# Shaping an antibody Fv against a VRR-NUC domain-containing protein

Our target is a VRR-NUC domain-containing protein: MREREIEQKLKKETEKQRGMCFKFLSSVSGVPDRILLLPGGLVIFVELKKEGEKPRKLQEVQMRKIRELGFRVRVVDSEQGIQELMREIEDWKS

Here is our starting Fv, with each chain numbered sequentially: VH: QVQLQQSDAELVKPGASVKISCKASGYTYTSSEMHWVKQKPEQGLEWIGYIILDDGETKYNEKFKGKATLTADKSSSTAYMQLNSLTSEDSAVYFCKMELARYWGQGTTLTVSS VL: DIVMTQSQKFMSTSLGNRVSVTCKASQNIFGYLAWFQQKPGQSPKTLIYSTSKRASGVPDRFTGSGSGTDFTLTINNVQSEDLAEYFCQQMLLGTPTFGGGTKLEIK

Co-folded model of the target and the binder:
């Protein structure tokens, strides 16, 4: 699955959860490129990668800093990763 | 569907170490936090720390630094918690849980007795 | 860290009564609060999320309320199977913190 297809699928699946999926743009290098806003006030930062691609070192540093502040960060590189994230969100709501 | 299966109850002597396991089945998303929680009857629930299975990133509650060591085996989807220099204060039920998932592991009872 | 406090460690009631379990956060948590039920020998089970939303399969006699720092779980028409410990968790931050728990006895 191409990266653009993963982006579109993530947005669609987030909307099925009655959420919003925004592109996150920052002047700080390495921050996650998506923000999910879900019912119940859940916010999740998402780093999108091509299938099998791993976060760069700079991205890992920024993701750790964001988690240290208490925010949620996930890495998604496949349709399976999207499905797993949506299951995690479903489990939170039930 | 995610299931978290923890290792069996342990009875150990003071000063020993123990390693508790938590195997995730049906779960393949490894960038989520796997949390460990301690429960004593009169003290409620205490957060110990988390590990990210994908890259081994950990964060610890300051109270448990030096007591607990979190590790993981990504290939088997298994998280481990080692508890060192055990005392009677470490006697508790220990749970693993995914950060957002509604399921907890079944708990591992640790009894530290002389 | 966000400290969650349940001032009542033990409560006793009779079948059919209403009870309220309280939880206070050390700072505004903006309604990001969950309530769990733990029956003896079992793992915790989610009752309420986002202050007032019942999890799937939870009877409507369980209701949650509150805002800011003060939150309440109300159990109406208490049943014998409601014998459990009840505790809150803040969900604002991904690092969980829990209330100390409230044990409900049914006489």
């Amino acid at each position: 699955m191409r990266e653009r297809e993963i982006e579109q699928k993530l947005k669609k699946e987030t909307e099925k959860q009655r959420g919003m999926c925004f592109k996150f743009l920052s002047s700080v290098s390495g921050v996650p490129d998506r923000i999910l806003l879900l019912p119940g006030g859940l916010v999740i930062f998402v780093e999108l990668k091509k299938e099998g691609e791993k976060p760069r070192k700079l991205q890992e540093v920024q993701m750790r800093k964001i988690r240290e502040l208490g925010f949620r960060v996930r890495v998604v590189d496949s349709e399976q990763g999207i499905q797993e994230l949506m299951r995690e969100i479903e489990d939170w709501k039930s | 569907q995610v299931q978290l299966q923890q290792s069996d109850a342990e009875l150990v002597k003071p000063g020993a170490s123990v390693k508790i396991s938590c195997k995730a089945s049906g779960y393949t998303y490894t960038s989520s936090e796997m949390h460990w929680v301690k429960q004593k009857p009169e003290q409620g629930l205490e957060w110990i720390g988390y590990i990210i299975l994908d890259d081994g990133e950990t964060k610890y509650n300051e109270k448990f630094k030096g007591k607990a060591t979190l590790t993981a085996d990504k290939s088997s989807s298994t998280a481990y918690m080692q508890l060192n220099s055990l005392t009677s204060e470490d006697s508790a039920v220990y749970f693993c849980k995914m950060e957002l998932a509604r399921y907890w592991g079944q708990g591992t009872t640790l009894t530290v007795s002389s | 860290d966000i400290v969650m406090t349940q001032s009542q460690k033990f409560m006793s009631t009779s079948l059919g009564n209403r009870v309220s379990v309280t939880c206070k956060a050390s700072q505004n948590i903006f309604g990001y609060l969950a309530w769990f039920q733990q029956k003896p020998g079992q793992s915790p089970k989610t009752l309420i999320y986002s202050t007032s939303k019942r999890a799937s399969g939870v009877p409507d006699r369980f209701t949650g309320s509150g805002s800011g720092t003060d939150f309440t779980l109300t159990i109406n028409n208490v049943q014998s199977e409601d014998l459990a410990e009840y505790f809150c968790q803040q969900m604002l931050l991904g690092t969980p913190t829990f209330g100390g728990g409230t044990k409900l006895e049914i006489k």

Every structure here is a model, and every verdict on binding is a prediction drawn from modelling, not a measurement.

## Variant 1

We begin with heavy-chain Gly26Ser/Tyr29Asp and light-chain Ser50Arg. Tyr29, in CDR-H1, rests against target Glu84, while Gly26 and Ser50 only graze target Arg87 and Trp92.

Computed binding goes down, so the starting design remains the current lead. No reliable pose emerges, but we might suspect repulsion between the new aspartate and the acidic Glu84.

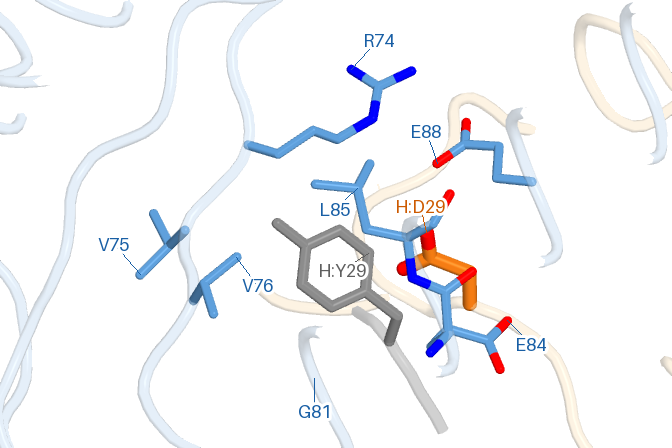
Heavy-chain Tyr29Asp is laid onto the earlier pose, with the old side chain gray, the new one orange, and target residues including Glu84 and Glu88 blue. These views use one predicted model apiece and draw its polar contacts as dashes; the discussion ignores those that don't recur across predictions.

## Variant 2

Now take heavy-chain Tyr29Val with light-chain Lys53Arg/Ala55Arg. Tyr29 lies against target Glu84. In CDR-L2, Lys53 has no steady partner and Ala55 brushes target Ser94.

The modelled interface improves, and this becomes the current lead. Val29 keeps the Glu84 contact and Arg55 settles against Ser94, though Arg53 stays unengaged and light-chain Met91 leaves target Trp92. Arg55's longer reach may help, but we cannot separate the three mutations.

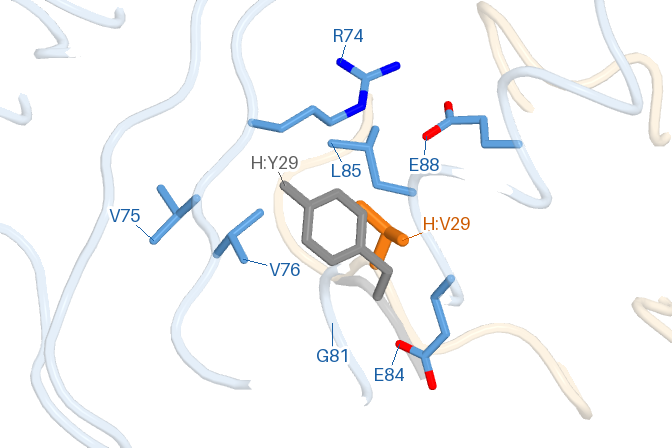
Heavy-chain Tyr29Val appears beside target Arg74, Glu84 and Glu88.

## Variant 3

Next come heavy-chain Ser31Tyr and light-chain Arg55Ala. Ser31 nestles against target strand residues Arg74 and Val75, hydrogen-bonding to the Val75 backbone. Arg55 touches target Ser94.

The modelled interaction gets weaker, and we keep neither mutation. Tyr31 still touches Val75 and bonds to target Asp77, but gives up Arg74 and the backbone bond, while Ala55 scarcely reaches Ser94. These losses apparently outweigh gains elsewhere, including a salt bridge from heavy-chain Glu33 to target Arg67.

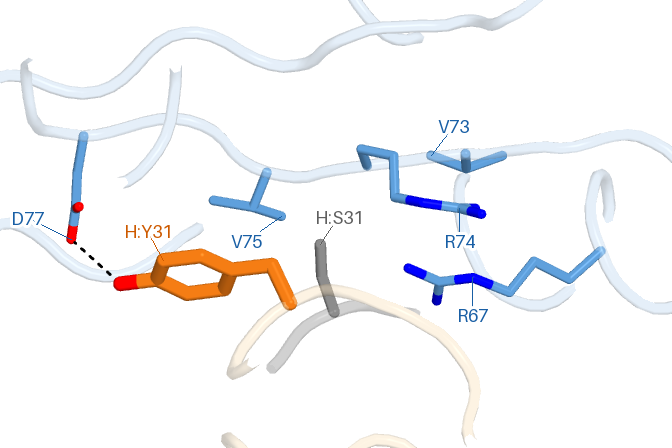
Heavy-chain Ser31Tyr is shown with target Arg74, Val75 and Asp77.

## Variant 4

Consider heavy-chain Val29Phe with light-chain Arg55His/Met91Tyr. Val29 contacts target Glu84, Arg55 contacts target Ser94, and Met91 skims target Arg72.

Computed binding drops sharply, and the current lead stands. We have no dependable pose to inspect. Three new rings could crowd the interface, although position 29 accommodates tyrosine in the starting design, so bulk there is an incomplete explanation.

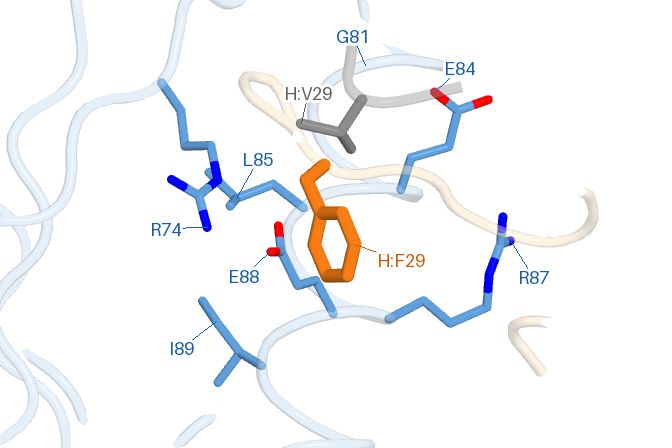
Heavy-chain Val29Phe is laid onto the earlier pose near target Glu84, Leu85 and Glu88.

## Variant 5

Here we pair heavy-chain Glu99Ser with light-chain Met91Val. Glu99, in CDR-H3, forms a salt bridge with target Arg72, which Met91 touches lightly.

The modelled interface deteriorates, so we leave both behind. Val91 gains a backbone hydrogen bond to Arg72 and contact with target Trp92, but Ser99 only grazes target Arg74 and Glu88, and heavy-chain Leu100 loses target Leu42. The missing charge pair is a plausible cost.

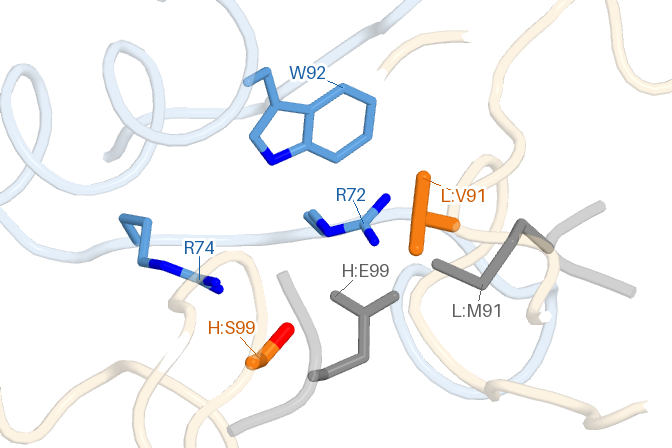
Heavy-chain Glu99Ser and light-chain Met91Val appear with target Arg72, Arg74 and Trp92.

## Variant 6

What about heavy-chain Glu57Arg and light-chain Arg55Tyr? Glu57, in CDR-H2, lies against target Arg64 and forms a salt bridge with target Arg67. Arg55 meets target Ser94.

The modelled interaction gets much weaker, and the current lead stays. The model finds no convincing pose. The charge reversal would point an arginine at two arginines on a target helix, probably turning attraction into repulsion.

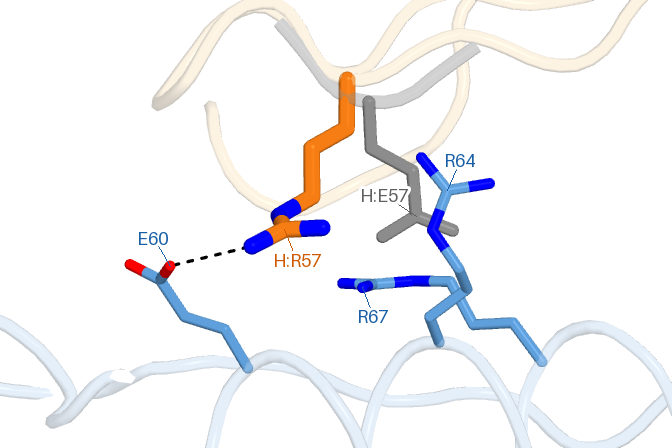
Heavy-chain Glu57Arg is shown with target Glu60, Arg64 and Arg67.

## Variant 7

We turn to heavy-chain Ser31Arg/Tyr50Leu and light-chain Tyr32Phe. Ser31 and Tyr32 hydrogen-bond to the target backbone at Val75 and Gly41 respectively, and Tyr50 brushes target Arg67.

Computed binding goes far down, and nothing carries forward. Without a trustworthy pose, we can only infer that arginine fits poorly in serine's place beside the positive target Arg74. Phenylalanine also lacks tyrosine's hydrogen-bonding hydroxyl.

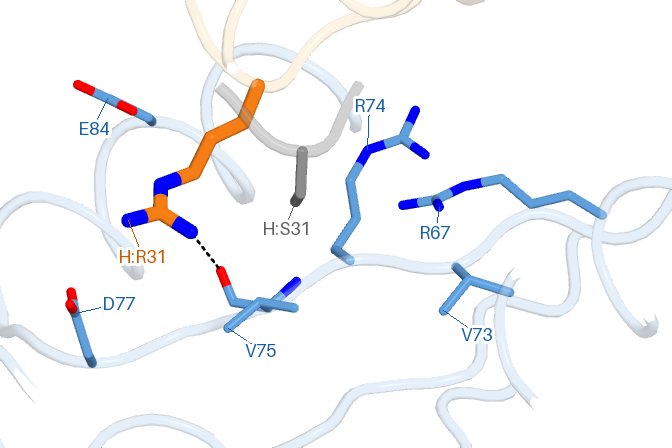
Heavy-chain Ser31Arg appears near target Arg74, Val75 and Asp77.

## Variant 8

Now look at heavy-chain Ser31Leu/Leu100Asn. Ser31 holds the target's Val75 backbone, while Leu100, in CDR-H3, sits among target Leu42, Arg72, Glu88 and Trp92.

The modelled interface deteriorates badly, so we discard the pair. The pose is unresolved, but chemistry suggests two problems: leucine cannot make serine's side-chain hydrogen bond, and asparagine brings a polar amide into a partly greasy pocket.

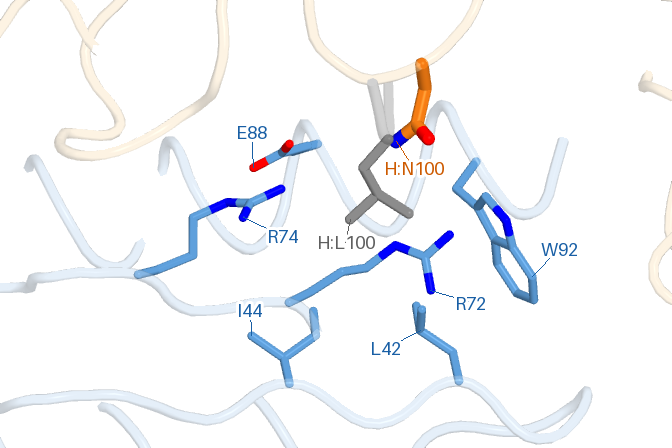
Heavy-chain Leu100Asn is laid onto the earlier pose among target Leu42, Arg72, Glu88 and Trp92.

## Variant 9

This variant combines heavy-chain Gly26Ala/Ser31Asp with light-chain Gly94Val. Gly26 has no lasting contact, Ser31 bonds to target Val75, and Gly94 just reaches target Gly70.

We get a far weaker modelled interaction and keep the current lead. No pose is secure. Charged aspartate cannot donate a hydrogen bond as serine does, and replacing the glycines may strain their loops.

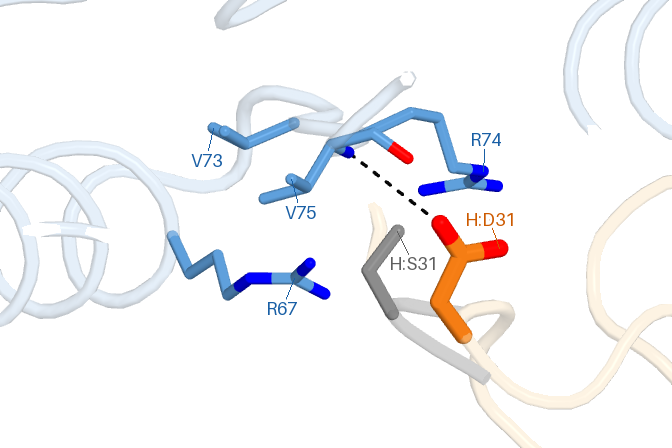
Heavy-chain Ser31Asp is shown with target Arg67, Arg74 and Val75.

## Variant 10

Next is heavy-chain Tyr50Ile/Leu100Val/Tyr103Phe. Tyr50 grazes target Arg67, Leu100 occupies the pocket by target Leu42 and Trp92, and Tyr103 leans on target Asp91.

Computed binding falls steeply, and all three mutations are dropped. The model cannot place this variant with confidence. Valine may be too short for the pocket, though either tyrosine replacement could also matter.

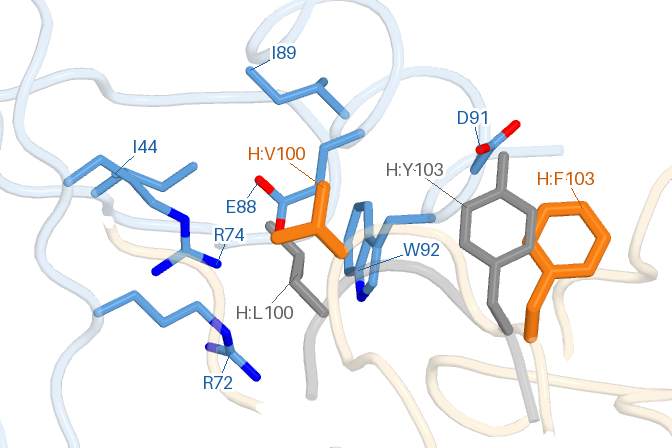
Heavy-chain Leu100Val/Tyr103Phe is laid onto the earlier pose near target Arg72, Asp91 and Trp92.

## Variant 11

Take heavy-chain Arg102Pro with light-chain Gly31Asn/Thr51Ala. Arg102, in CDR-H3, rests on target Trp92, and neither light-chain residue has a steady target partner.

The modelled interaction gets stronger, and the variant takes over as the current lead. Pro102 lies against target Asp91, while Asn31 and Ala51 remain unengaged. Light-chain Arg55 gains a bond to the Asp91 backbone, and heavy-chain Glu57 a salt bridge to target Arg64, although heavy-chain Ser32 and light-chain Tyr32 lose their hydrogen bonds to the target. Proline may stiffen the loop in a useful shape, but it is not tested alone.

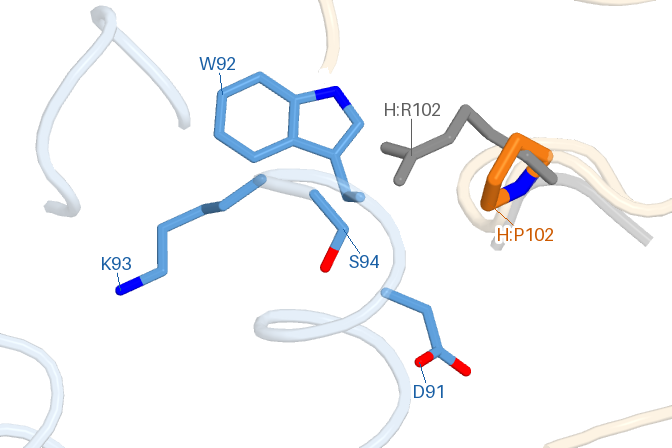
Heavy-chain Arg102Pro appears beside target Asp91, Trp92, Lys93 and Ser94.

## Variant 12

Now we have heavy-chain Ser32Pro/Tyr103Trp. Ser32 touches target Arg74, and Tyr103 both contacts and hydrogen-bonds to target Asp91.

The modelled interface deteriorates severely, leaving the current lead in place. Trp103 still touches Asp91 but loses the bond, and Pro32 has no steady contact. Heavy-chain Val29 and Ser31 also lose Arg74, while heavy-chain Thr30 picks up target Gly81 and Leu85. That pattern suggests proline displaces CDR-H1.

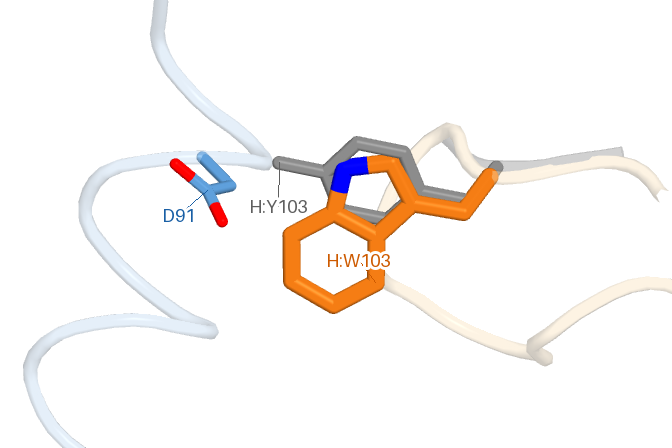
Heavy-chain Tyr103Trp is shown with target Asp91.

## Variant 13

Consider heavy-chain Leu100Met and light-chain Arg55Val. Leu100 fills its pocket beside target Trp92, and Arg55 now hydrogen-bonds to the target backbone at Asp91 and Ser94.

Computed binding goes down a long way, so neither is retained. There is no credible pose. Valine's side chain cannot supply those bonds, and flexible methionine may match the pocket less well than branched leucine.

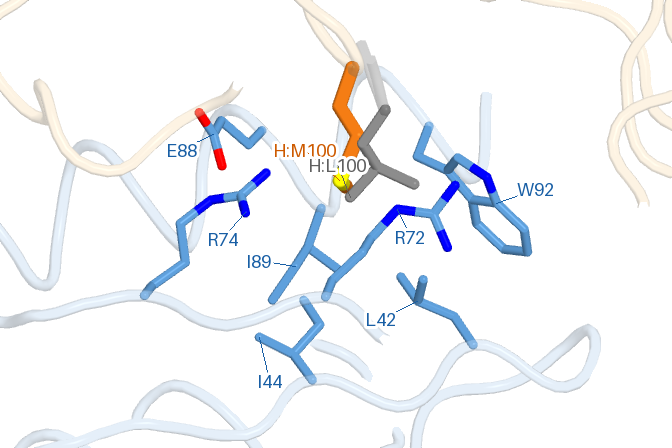
Heavy-chain Leu100Met appears among target Leu42, Arg72, Glu88 and Trp92.

## Variant 14

Here are heavy-chain Asp54Ser, in CDR-H2, and light-chain Tyr32Asn, in CDR-L1. Neither old residue holds a steady target contact in the current lead.

The modelled interface improves, and we carry both forward. Neither new residue engages the target, and heavy-chain Val29 and Glu33 lose their packing against target Arg74 and Arg67 respectively. The contacts do not explain this gain.

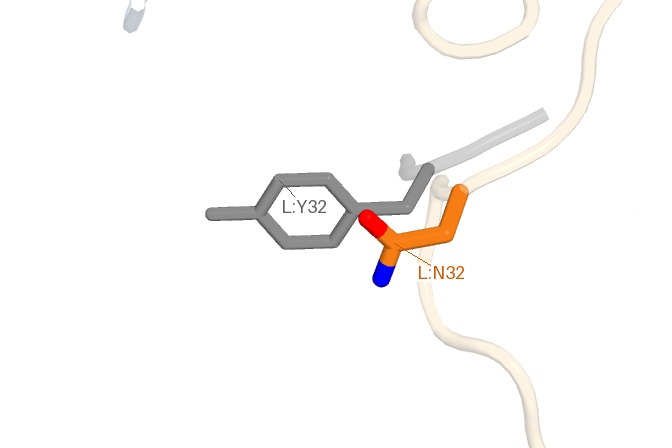
Light-chain Tyr32Asn is shown with no target residue close enough to draw.

## Variant 15

We move to heavy-chain Val29Ser/Pro102Gly and light-chain Gly94Tyr. Val29 sits against target Glu84 and Glu88, Pro102 meets target Asp91, and Gly94 skims target Gly70.

The modelled interaction becomes much weaker, and we set the variant aside. With no reliable pose, we can only suggest that serine sacrifices nonpolar packing, glycine loosens CDR-H3, or tyrosine crowds CDR-L3.

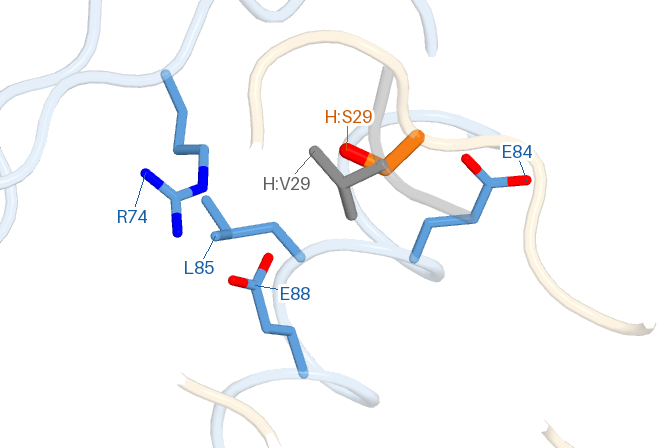
Heavy-chain Val29Ser appears with target Arg74, Glu84, Leu85 and Glu88.

## Variant 16

Now take heavy-chain Asp55Ser and light-chain Tyr49Glu. Asp55 lies near target Glu60, which is also negative, and the framework residue Tyr49 rests on target Trp92.

Computed binding goes up, making this the current lead. Ser55 has no steady contact, while Glu49 hydrogen-bonds to Trp92. Light-chain Arg53 now lies against Trp92 and bonds to its backbone, and heavy-chain Tyr27 reaches target Asp91. Relief of repulsion and the new contacts may both contribute.

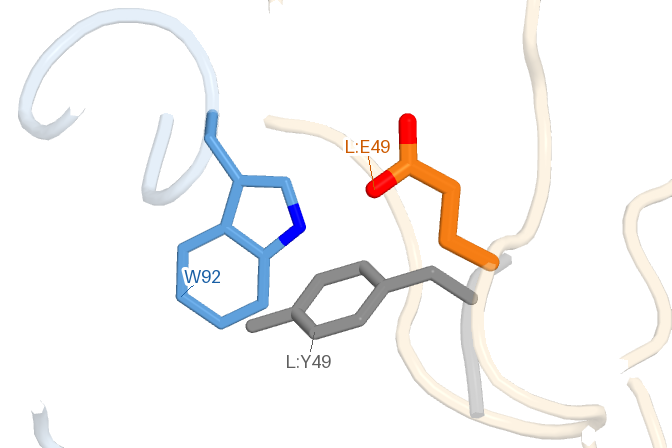
Light-chain Tyr49Glu is shown with target Trp92.

## What this target wants

Variant 16 is our best design, with far stronger predicted binding than the start. It carries heavy-chain Tyr29Val/Asp54Ser/Asp55Ser/Arg102Pro and light-chain Gly31Asn/Tyr32Asn/Tyr49Glu/Thr51Ala/Lys53Arg/Ala55Arg.

Here is its sequence: VH: QVQLQQSDAELVKPGASVKISCKASGYTVTSSEMHWVKQKPEQGLEWIGYIILSSGETKYNEKFKGKATLTADKSSSTAYMQLNSLTSEDSAVYFCKMELAPYWGQGTTLTVSS VL: DIVMTQSQKFMSTSLGNRVSVTCKASQNIFNNLAWFQQKPGQSPKTLIESASRRRSGVPDRFTGSGSGTDFTLTINNVQSEDLAEYFCQQMLLGTPTFGGGTKLEIK

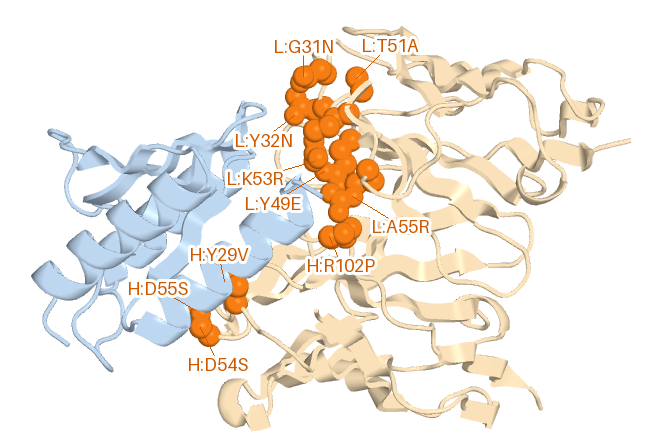
The final complex shows the target in pale blue, the binder in pale orange, and side chains that differ from the start as orange spheres.

Every variant changes several residues, so our lessons about single positions are inferences. On the heavy chain, the predictions favor leucine at 100, in the pocket by target Leu42 and Trp92, and a small hydroxyl at 31 for the target's Val75 backbone. They favor acids facing the target's arginines, with Glu57 meeting Arg67 and Glu99 meeting Arg72. Along the target helix from Glu84 to Asp91, they favor aromatic Tyr27, compact Val29, rigid Pro102 and hydrogen-bonding Tyr103.

On the light chain, they favor arginines at 53 and 55, which reach the backbone of the target's last residues, and a hydrogen-bond acceptor at 49 for target Trp92.

The predictions steer us away from bulky or charged residues at heavy-chain 31, proline at heavy-chain 32, and even conservative replacements of heavy-chain Leu100. They also discourage setting like charges face to face, whether an arginine at heavy-chain 57 opposite target Arg67 or an acid at heavy-chain 55 beside target Glu60.